Changes to a nanobody against an archaeal DUF211 protein

The target was a DUF211 domain-containing protein from a Thorarchaeota archaeon.

Target sequence: MGNESLPHGIRRIVLDVLKPHSPRLTDLALMLTRDERVNGLNISLKEVDQNTESITIYIEGDDLSYDSIKEILEQAGAVIHSIDQVVAGRRFVEEVKIQPENS

Starting nanobody, numbered sequentially along the chain: DVQLQESGGGSVQAGGSLTLSCTASGLNVGDLLFGWYRQAPGKERELIATITSDGSTVYKDSVQGRFIITRDNTGDNTKSTVTLQMNRLKPEDTAVYYCNTKGFFLPRNTWGQGTRVTVSS

Predicted starting complex, target first:
């Protein structure tokens, strides 16, 4: 009961995605915002090949649904290569950079 | 605000065709993303076709090759007509069809009231 009145569930998902050249990044962003649990997103282009684009999608929101996001991406012809980050819970825990030894 | 008005639903025999229309009116409607969803009895609403502001289209596999989404915008960008041409209709296409729009300046999806399509065998 109490948790439902506060931000909860999955708050951020970071995805490594391969997409065809169409739709454009701006159109893909609009398609993702169809999911009203999405509060904001950032799509970064990593690499462009002859037939595809590799992108990173940073999605923030409240109680995000991976299945909903996946369906939108798949319908647009995109393939999720990996889930690179998940942030969940009432408190938003930022990434802590831990220096590797001898770096 | 954006207002959507749907039309064109009805009853048709399997193998037939129907054309659905959605008229959107409001400021800068030519910049919006449009789509058609449908909801069959006892099933969840599903997105079946999308058209972007520049006319790119995306279809669900179940309708690819049979349904065609198009759009026509007025020159002053205050009215868009989005059309769904449905060909080779099957009984499985029986559903209520909804026009939908989304834009960055719209905080929520905007939906039409729905139009019923019945396909009899």
């Amino acid at each position: 009961m109490g948790n439902e009145s506060l931000p909860h569930g999955i708050r951020r998902i970071v995805l490594d995605v391969l997409k065809p050249h169409s739709p454009r990044l701006t159109d893909l962003a609009l398609m993702l915002t169809r999911d009203e649990r999405v509060n904001g997103l950032n799509i970064s282009l990593k690499e462009v090949d002859q037939n595809t684009e590799s992108i990173t999608i940073y999605i923030e929101g409240d109680d995000l649904s991976y299945d909903s996001i996946k369906e939108i991406l798949e319908q647009a012809g995109a393939v999720i290569h990996s889930i690179d980050q998940v942030v969940a819970g009432r408190r938003f825990v930022e990434e802590v950079k831990i220096q590797p030894e001898n770096s | 605000d954006v207002q959507l008005q749907e039309s064109g639903g009805g009853s048709v025999q399997a193998g037939g065709s129907l054309t659905l229309s959605c008229t959107a009116s409001g400021l800068n409607v030519g910049d919006l993303l449009f789509g058609w969803y449908r909801q069959a009895p006892g099933k969840e609403r599903e997105l079946i076709a999308t058209i972007t502001s520049d006319g790119s289209t995306v279809y669900k596999d179940s309708v690819q090759g049979r349904f065609i989404i198009t759009r026509d915008n007025t020159g002053d960008n205050t009215k868009s007509t989005v059309t769904l041409q449905m060909n080779r209709l099957k009984p499985e296409d029986t559903a209520v069809y909804y026009c939908n729009t989304k834009g960055f300046f719209l905080p929520r999806n905007t939906w039409g009231q729905g139009t019923r399509v019945t396909v009899s065998s």

All structures and binding effects described here were predicted by computation, and none was measured in an experiment.

The first variant made the change K102L in CDR3, where the lysine rested against the target's Thr33 and Arg34. It scored far below the starting design, which remained the baseline. No reliable binding pose emerged, perhaps because this polar patch suited a flexible, charged side chain better than a hydrophobic one.

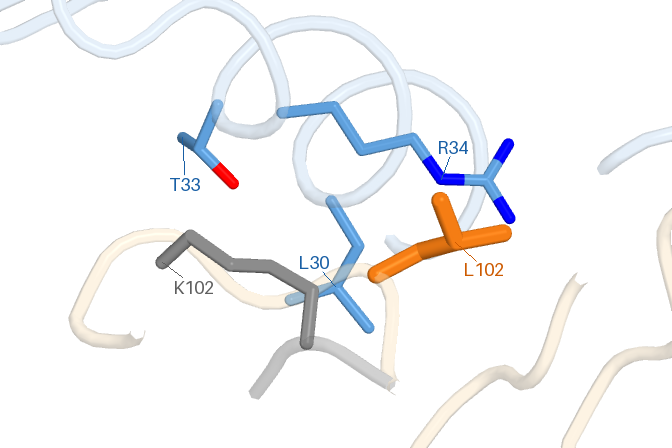
K102L overlaid on the baseline pose, with the old side chain in gray, the new one in orange, and target Leu30, Thr33 and Arg34 in blue. Here and below, any dashes link polar atoms that lie close in one sampled model; some don't hold up in repeat predictions, and the text doesn't count them.

Next came S56T and V58I in CDR2. Ser56 had grazed target Ser22, while Val58 lay against target Gln75 and Ala76. Predicted affinity rose, and both changes entered the baseline. Thr56 now met target Pro23 and Ile58 reached target Met31 and Gln75, although binder Thr50 stopped packing against target Arg34. Each change added one carbon, plausibly filling space near a nonpolar neighbor, but neither could be credited alone.

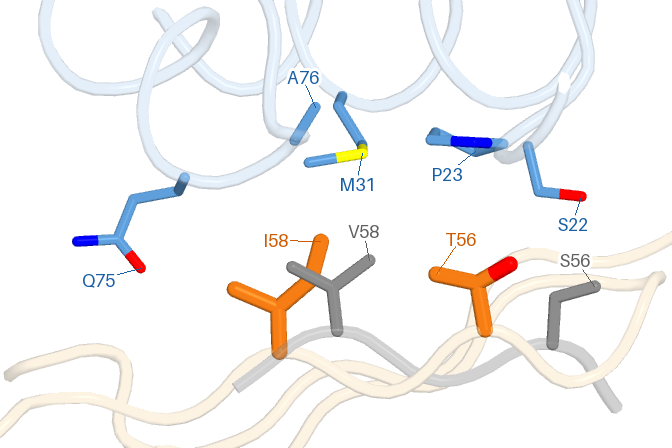
S56T and V58I with target Ser22, Pro23, Met31, Gln75 and Ala76.

L33E was then paired with Y59H. Leu33 in CDR1 nestled against target Leu30, Met31 and Arg34, whereas Tyr59 in CDR2 had no consistent contact. The pair was computed to be strongly unfavorable and was dropped. The complex could not be modelled with confidence. Placing a charge against hydrophobic side chains was a likely cost, though the histidine may have contributed.

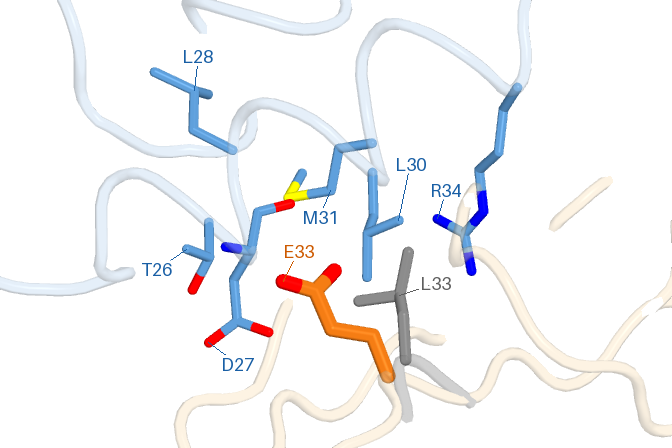
L33E overlaid on the baseline pose, with target Asp27, Leu30, Met31 and Arg34.

Another variant combined the reversion I58V with K102Y. Ile58 touched target Met31 and Gln75, and Lys102 at this stage touched target Thr33. It greatly underperformed the baseline in silico. No dependable pose was found. Since the starting design had tolerated Val58, replacing the lysine was the likelier problem, but the effects were not separated.

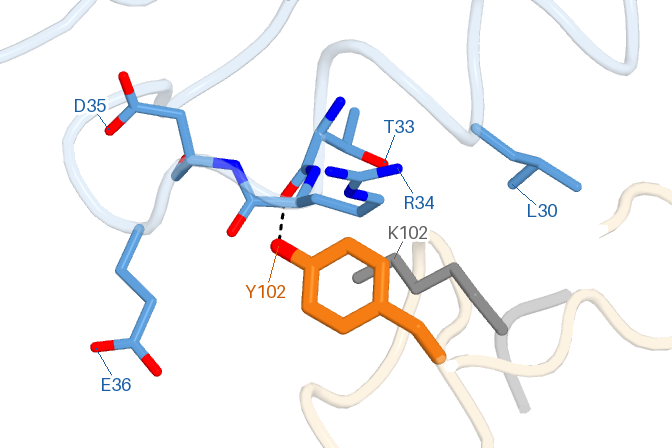
K102Y with target Leu30, Thr33, Arg34, Asp35 and Glu36.

S53D altered a CDR2 serine that hydrogen-bonded to target Asp27 through both its backbone and its side chain. Predicted affinity fell sharply, so the serine stayed. The variant lacked a convincing pose. Aspartate probably disrupted a close fit that relied on the small hydroxyl, with repulsion from Asp27 a possible extra cost.

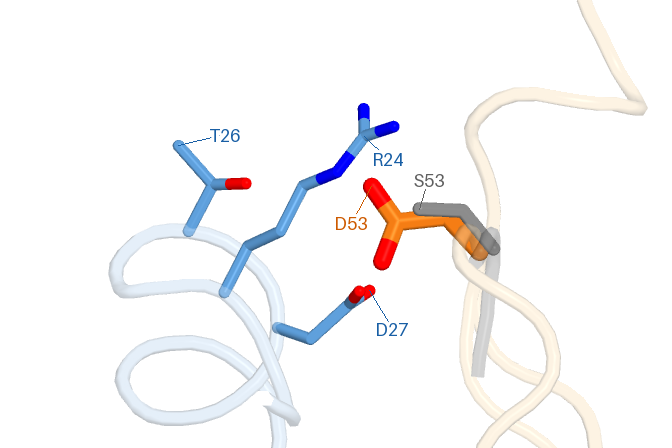
S53D overlaid on the baseline pose, with target Arg24, Thr26 and Asp27.

G103M added a side chain to a CDR3 glycine that only brushed target Leu30. The variant scored far below the baseline. Its placement on the target was uncertain. There may have been no room for methionine, or the loop may have needed glycine's backbone freedom.

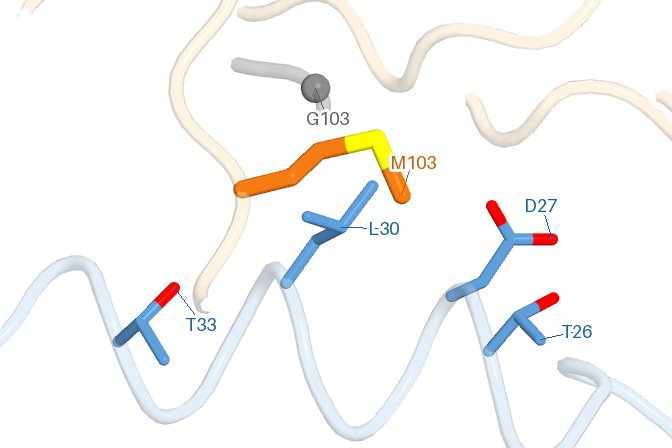
G103M overlaid on the baseline pose, with target Thr26, Asp27, Leu30 and Thr33.

N100Q lengthened a CDR3 asparagine that scarcely reached target Arg34. The change was expected to enhance affinity and was carried forward. Gln100 both packed against Arg34 and hydrogen-bonded to it. The same arginine also gained a hydrogen bond with the backbone of binder Phe34 and regained packing with binder Thr50. The extra methylene apparently brought the amide within reach.

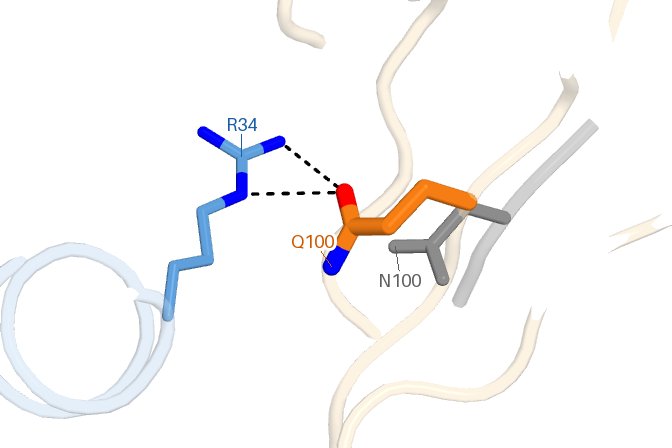
N100Q with target Arg34.

Q100A and G103L were tried together, replacing the glutamine bonded to target Arg34 and the glycine beside target Leu30. Predicted affinity fell steeply from the new baseline, and neither was kept. No clear pose remained. Alanine could not supply the amide's hydrogen bond, and leucine may have crowded the loop, so either could have been responsible.

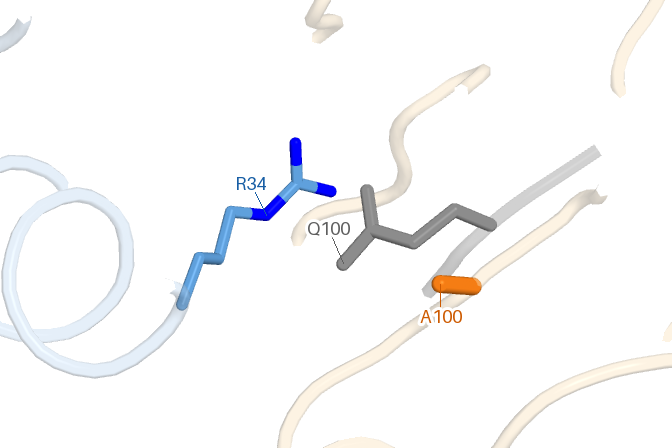
Q100A with target Arg34.

D54L replaced a CDR2 aspartate that sat near the like charge of target Asp27. It also engaged target Arg24 through packing, a salt bridge and a hydrogen bond to the arginine's backbone. The change was computed to be highly unfavorable. With no trustworthy pose to inspect, the likely explanation was that losing the polar links to Arg24 outweighed any relief from repulsion.

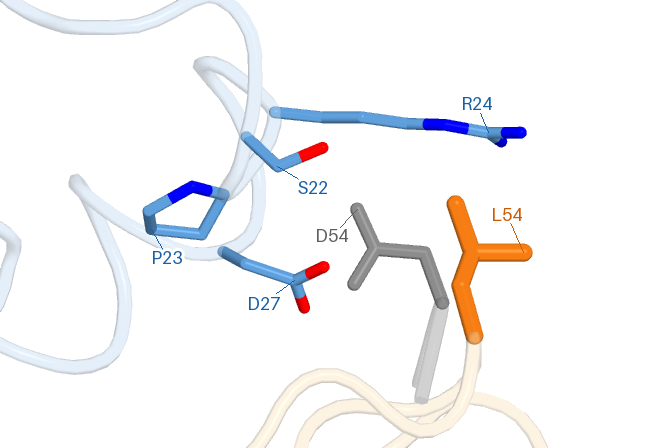
D54L overlaid on the baseline pose, with target Ser22, Pro23, Arg24 and Asp27.

S53N and G103S then changed the serine bonded to target Asp27 and the glycine skimming target Leu30. This variant scored far below the baseline and was set aside. It gave no reliable complex. Both changes enlarged small residues in possibly tight spots, and their shares of the loss were unclear.

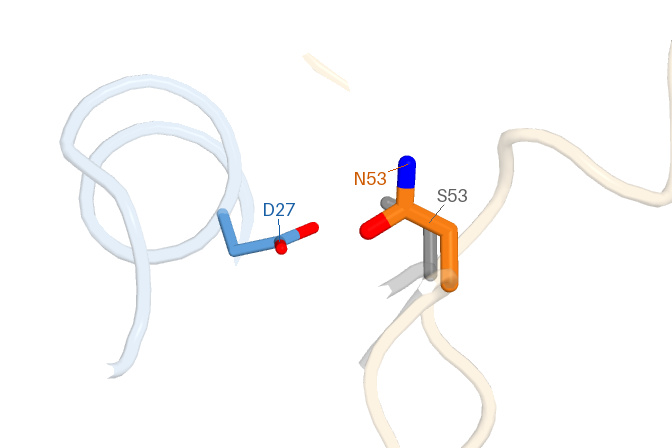
S53N from the paired variant, overlaid on the baseline pose with target Asp27.

L33Y put an aromatic ring where leucine met target Leu30, Met31 and Arg34. It was expected to reduce affinity greatly, so it was not adopted. Tyrosine touched the same residues, but the backbone of binder Phe34 lost its hydrogen bond to Arg34. The bulkier ring may have nudged the neighboring groups out of alignment.

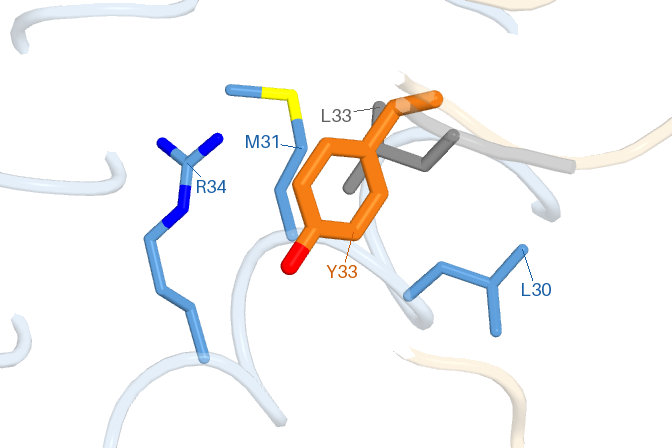
L33Y with target Leu30, Met31 and Arg34.

S53N was also tested alone, again replacing the serine that bonded to target Asp27. It underperformed the baseline in silico by a wide margin. Once more the pose was unresolved. Because neutral asparagine fared poorly just as aspartate had, serine's size and hydroxyl geometry probably mattered beyond any charge effect.

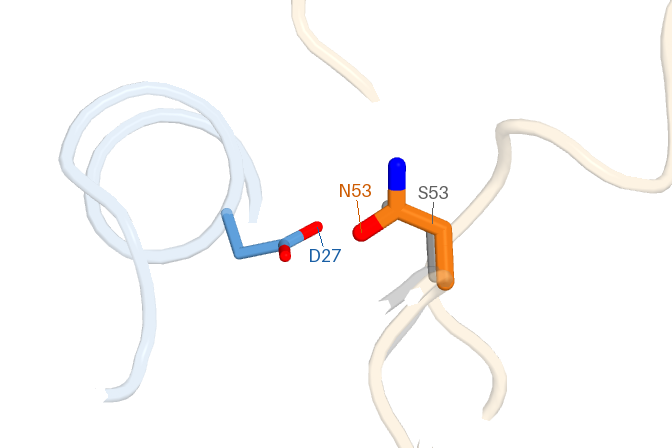
S53N alone, overlaid on the baseline pose with target Asp27.

F104I replaced a CDR3 ring that lay across target Thr26, Ala29 and Leu30. Predicted affinity was essentially unchanged, and the baseline kept phenylalanine. Isoleucine made only a glancing contact with Leu30, while binder Lys102 gained packing there. That may have compensated, or the ring may have contributed less than its contacts suggested.

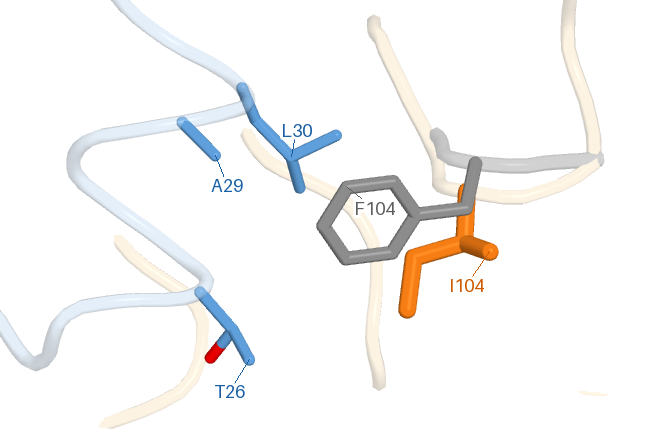
F104I with target Thr26, Ala29 and Leu30.

L33S put a small polar residue in place of the leucine facing target Leu30, Met31 and Arg34. Predicted affinity fell far below that of the baseline. No credible pose was obtained, presumably because serine offered too little nonpolar surface to cover this face of the helix.

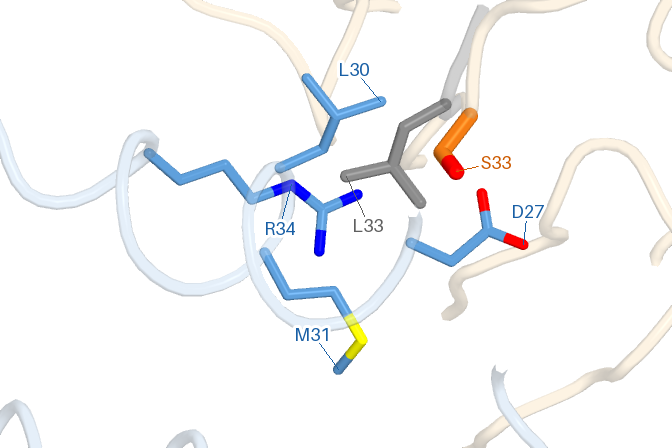
L33S overlaid on the baseline pose, with target Asp27, Leu30, Met31 and Arg34.

L33F offered a larger hydrophobic side chain to the leucine's partners, target Leu30, Met31 and Arg34. It was computed to be very unfavorable against the baseline. The nanobody could not be placed reliably. Together with the tyrosine result, this suggested that a broad, rigid ring fitted the site poorly.

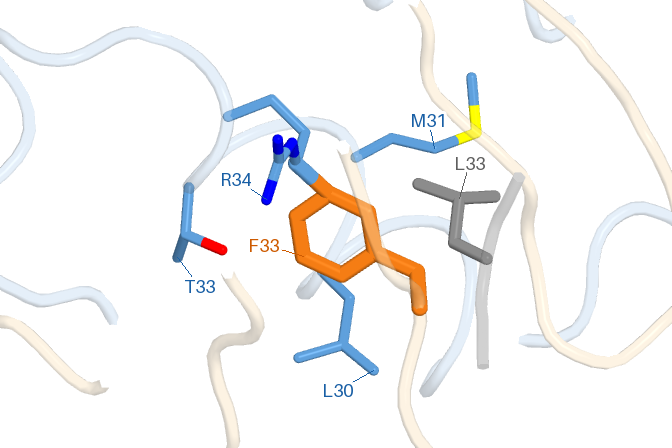
L33F with target Leu30, Met31, Thr33 and Arg34.

L33I exchanged the same leucine, still against target Leu30, Met31 and Arg34, for its isomer. The variant scored above the baseline and replaced it. Ile33 retained those partners and also reached target Asp27. Branching closer to the backbone probably improved the fit while preserving size and hydrophobicity.

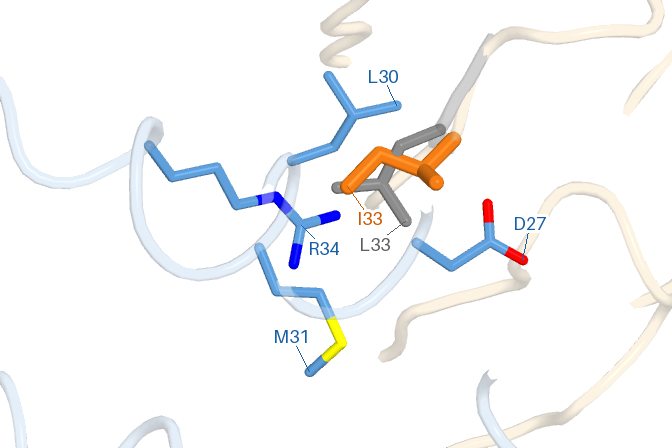
L33I with target Asp27, Leu30, Met31 and Arg34.

N109E changed a CDR3 asparagine that hydrogen-bonded to target Glu36 and to the backbone of target Arg34. It was expected to reduce affinity, and the asparagine was retained. Glu109 made no lasting contact, although binder Thr52 gained packing against target Pro23. Glutamate lacked the amide's hydrogen bond donor and was probably repelled by Glu36.

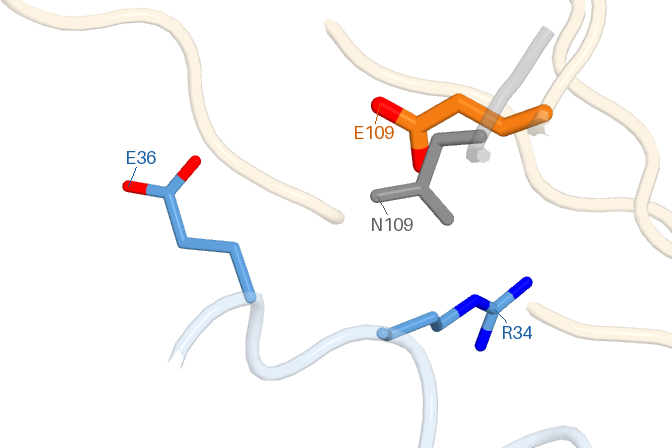
N109E with target Arg34 and Glu36.

The best design overall carried L33I, S56T, V58I and N100Q. It scored far above the starting nanobody, and its interface was predicted with moderate confidence.

Final sequence: DVQLQESGGGSVQAGGSLTLSCTASGLNVGDLIFGWYRQAPGKERELIATITSDGTTIYKDSVQGRFIITRDNTGDNTKSTVTLQMNRLKPEDTAVYYCQTKGFFLPRNTWGQGTRVTVSS

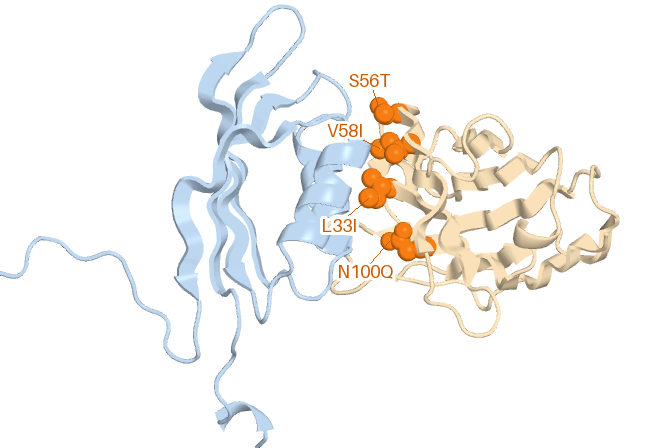
The final complex, with the target in pale blue, the nanobody in pale orange, and the side chains changed from the start as orange spheres.

For this target, the predictions favored a medium-sized aliphatic side chain at binder position 33, preferably isoleucine, against the helix bearing Leu30, Met31 and Arg34. Target Arg34 also drew hydrogen bonds from binder Gln100, Thr50 and the Phe34 backbone, while binder Asn109 linked its backbone to target Glu36. Near target Arg24 and Asp27, the preferred binder residues were a small serine at 53 and an aspartate at 54, although the latter's salt bridge was absent from the final model. Binder Thr56 and Ile58 were favored as a pair, covering target Pro23, Met31 and Gln75.

Elsewhere in the binder, the predictions favored keeping Lys102 and Gly103 and accepted either phenylalanine or isoleucine at 104. They argued against aromatic or polar residues at 33, larger residues at 53 and 103, leucine at 54 or 102, and a negative charge at 109.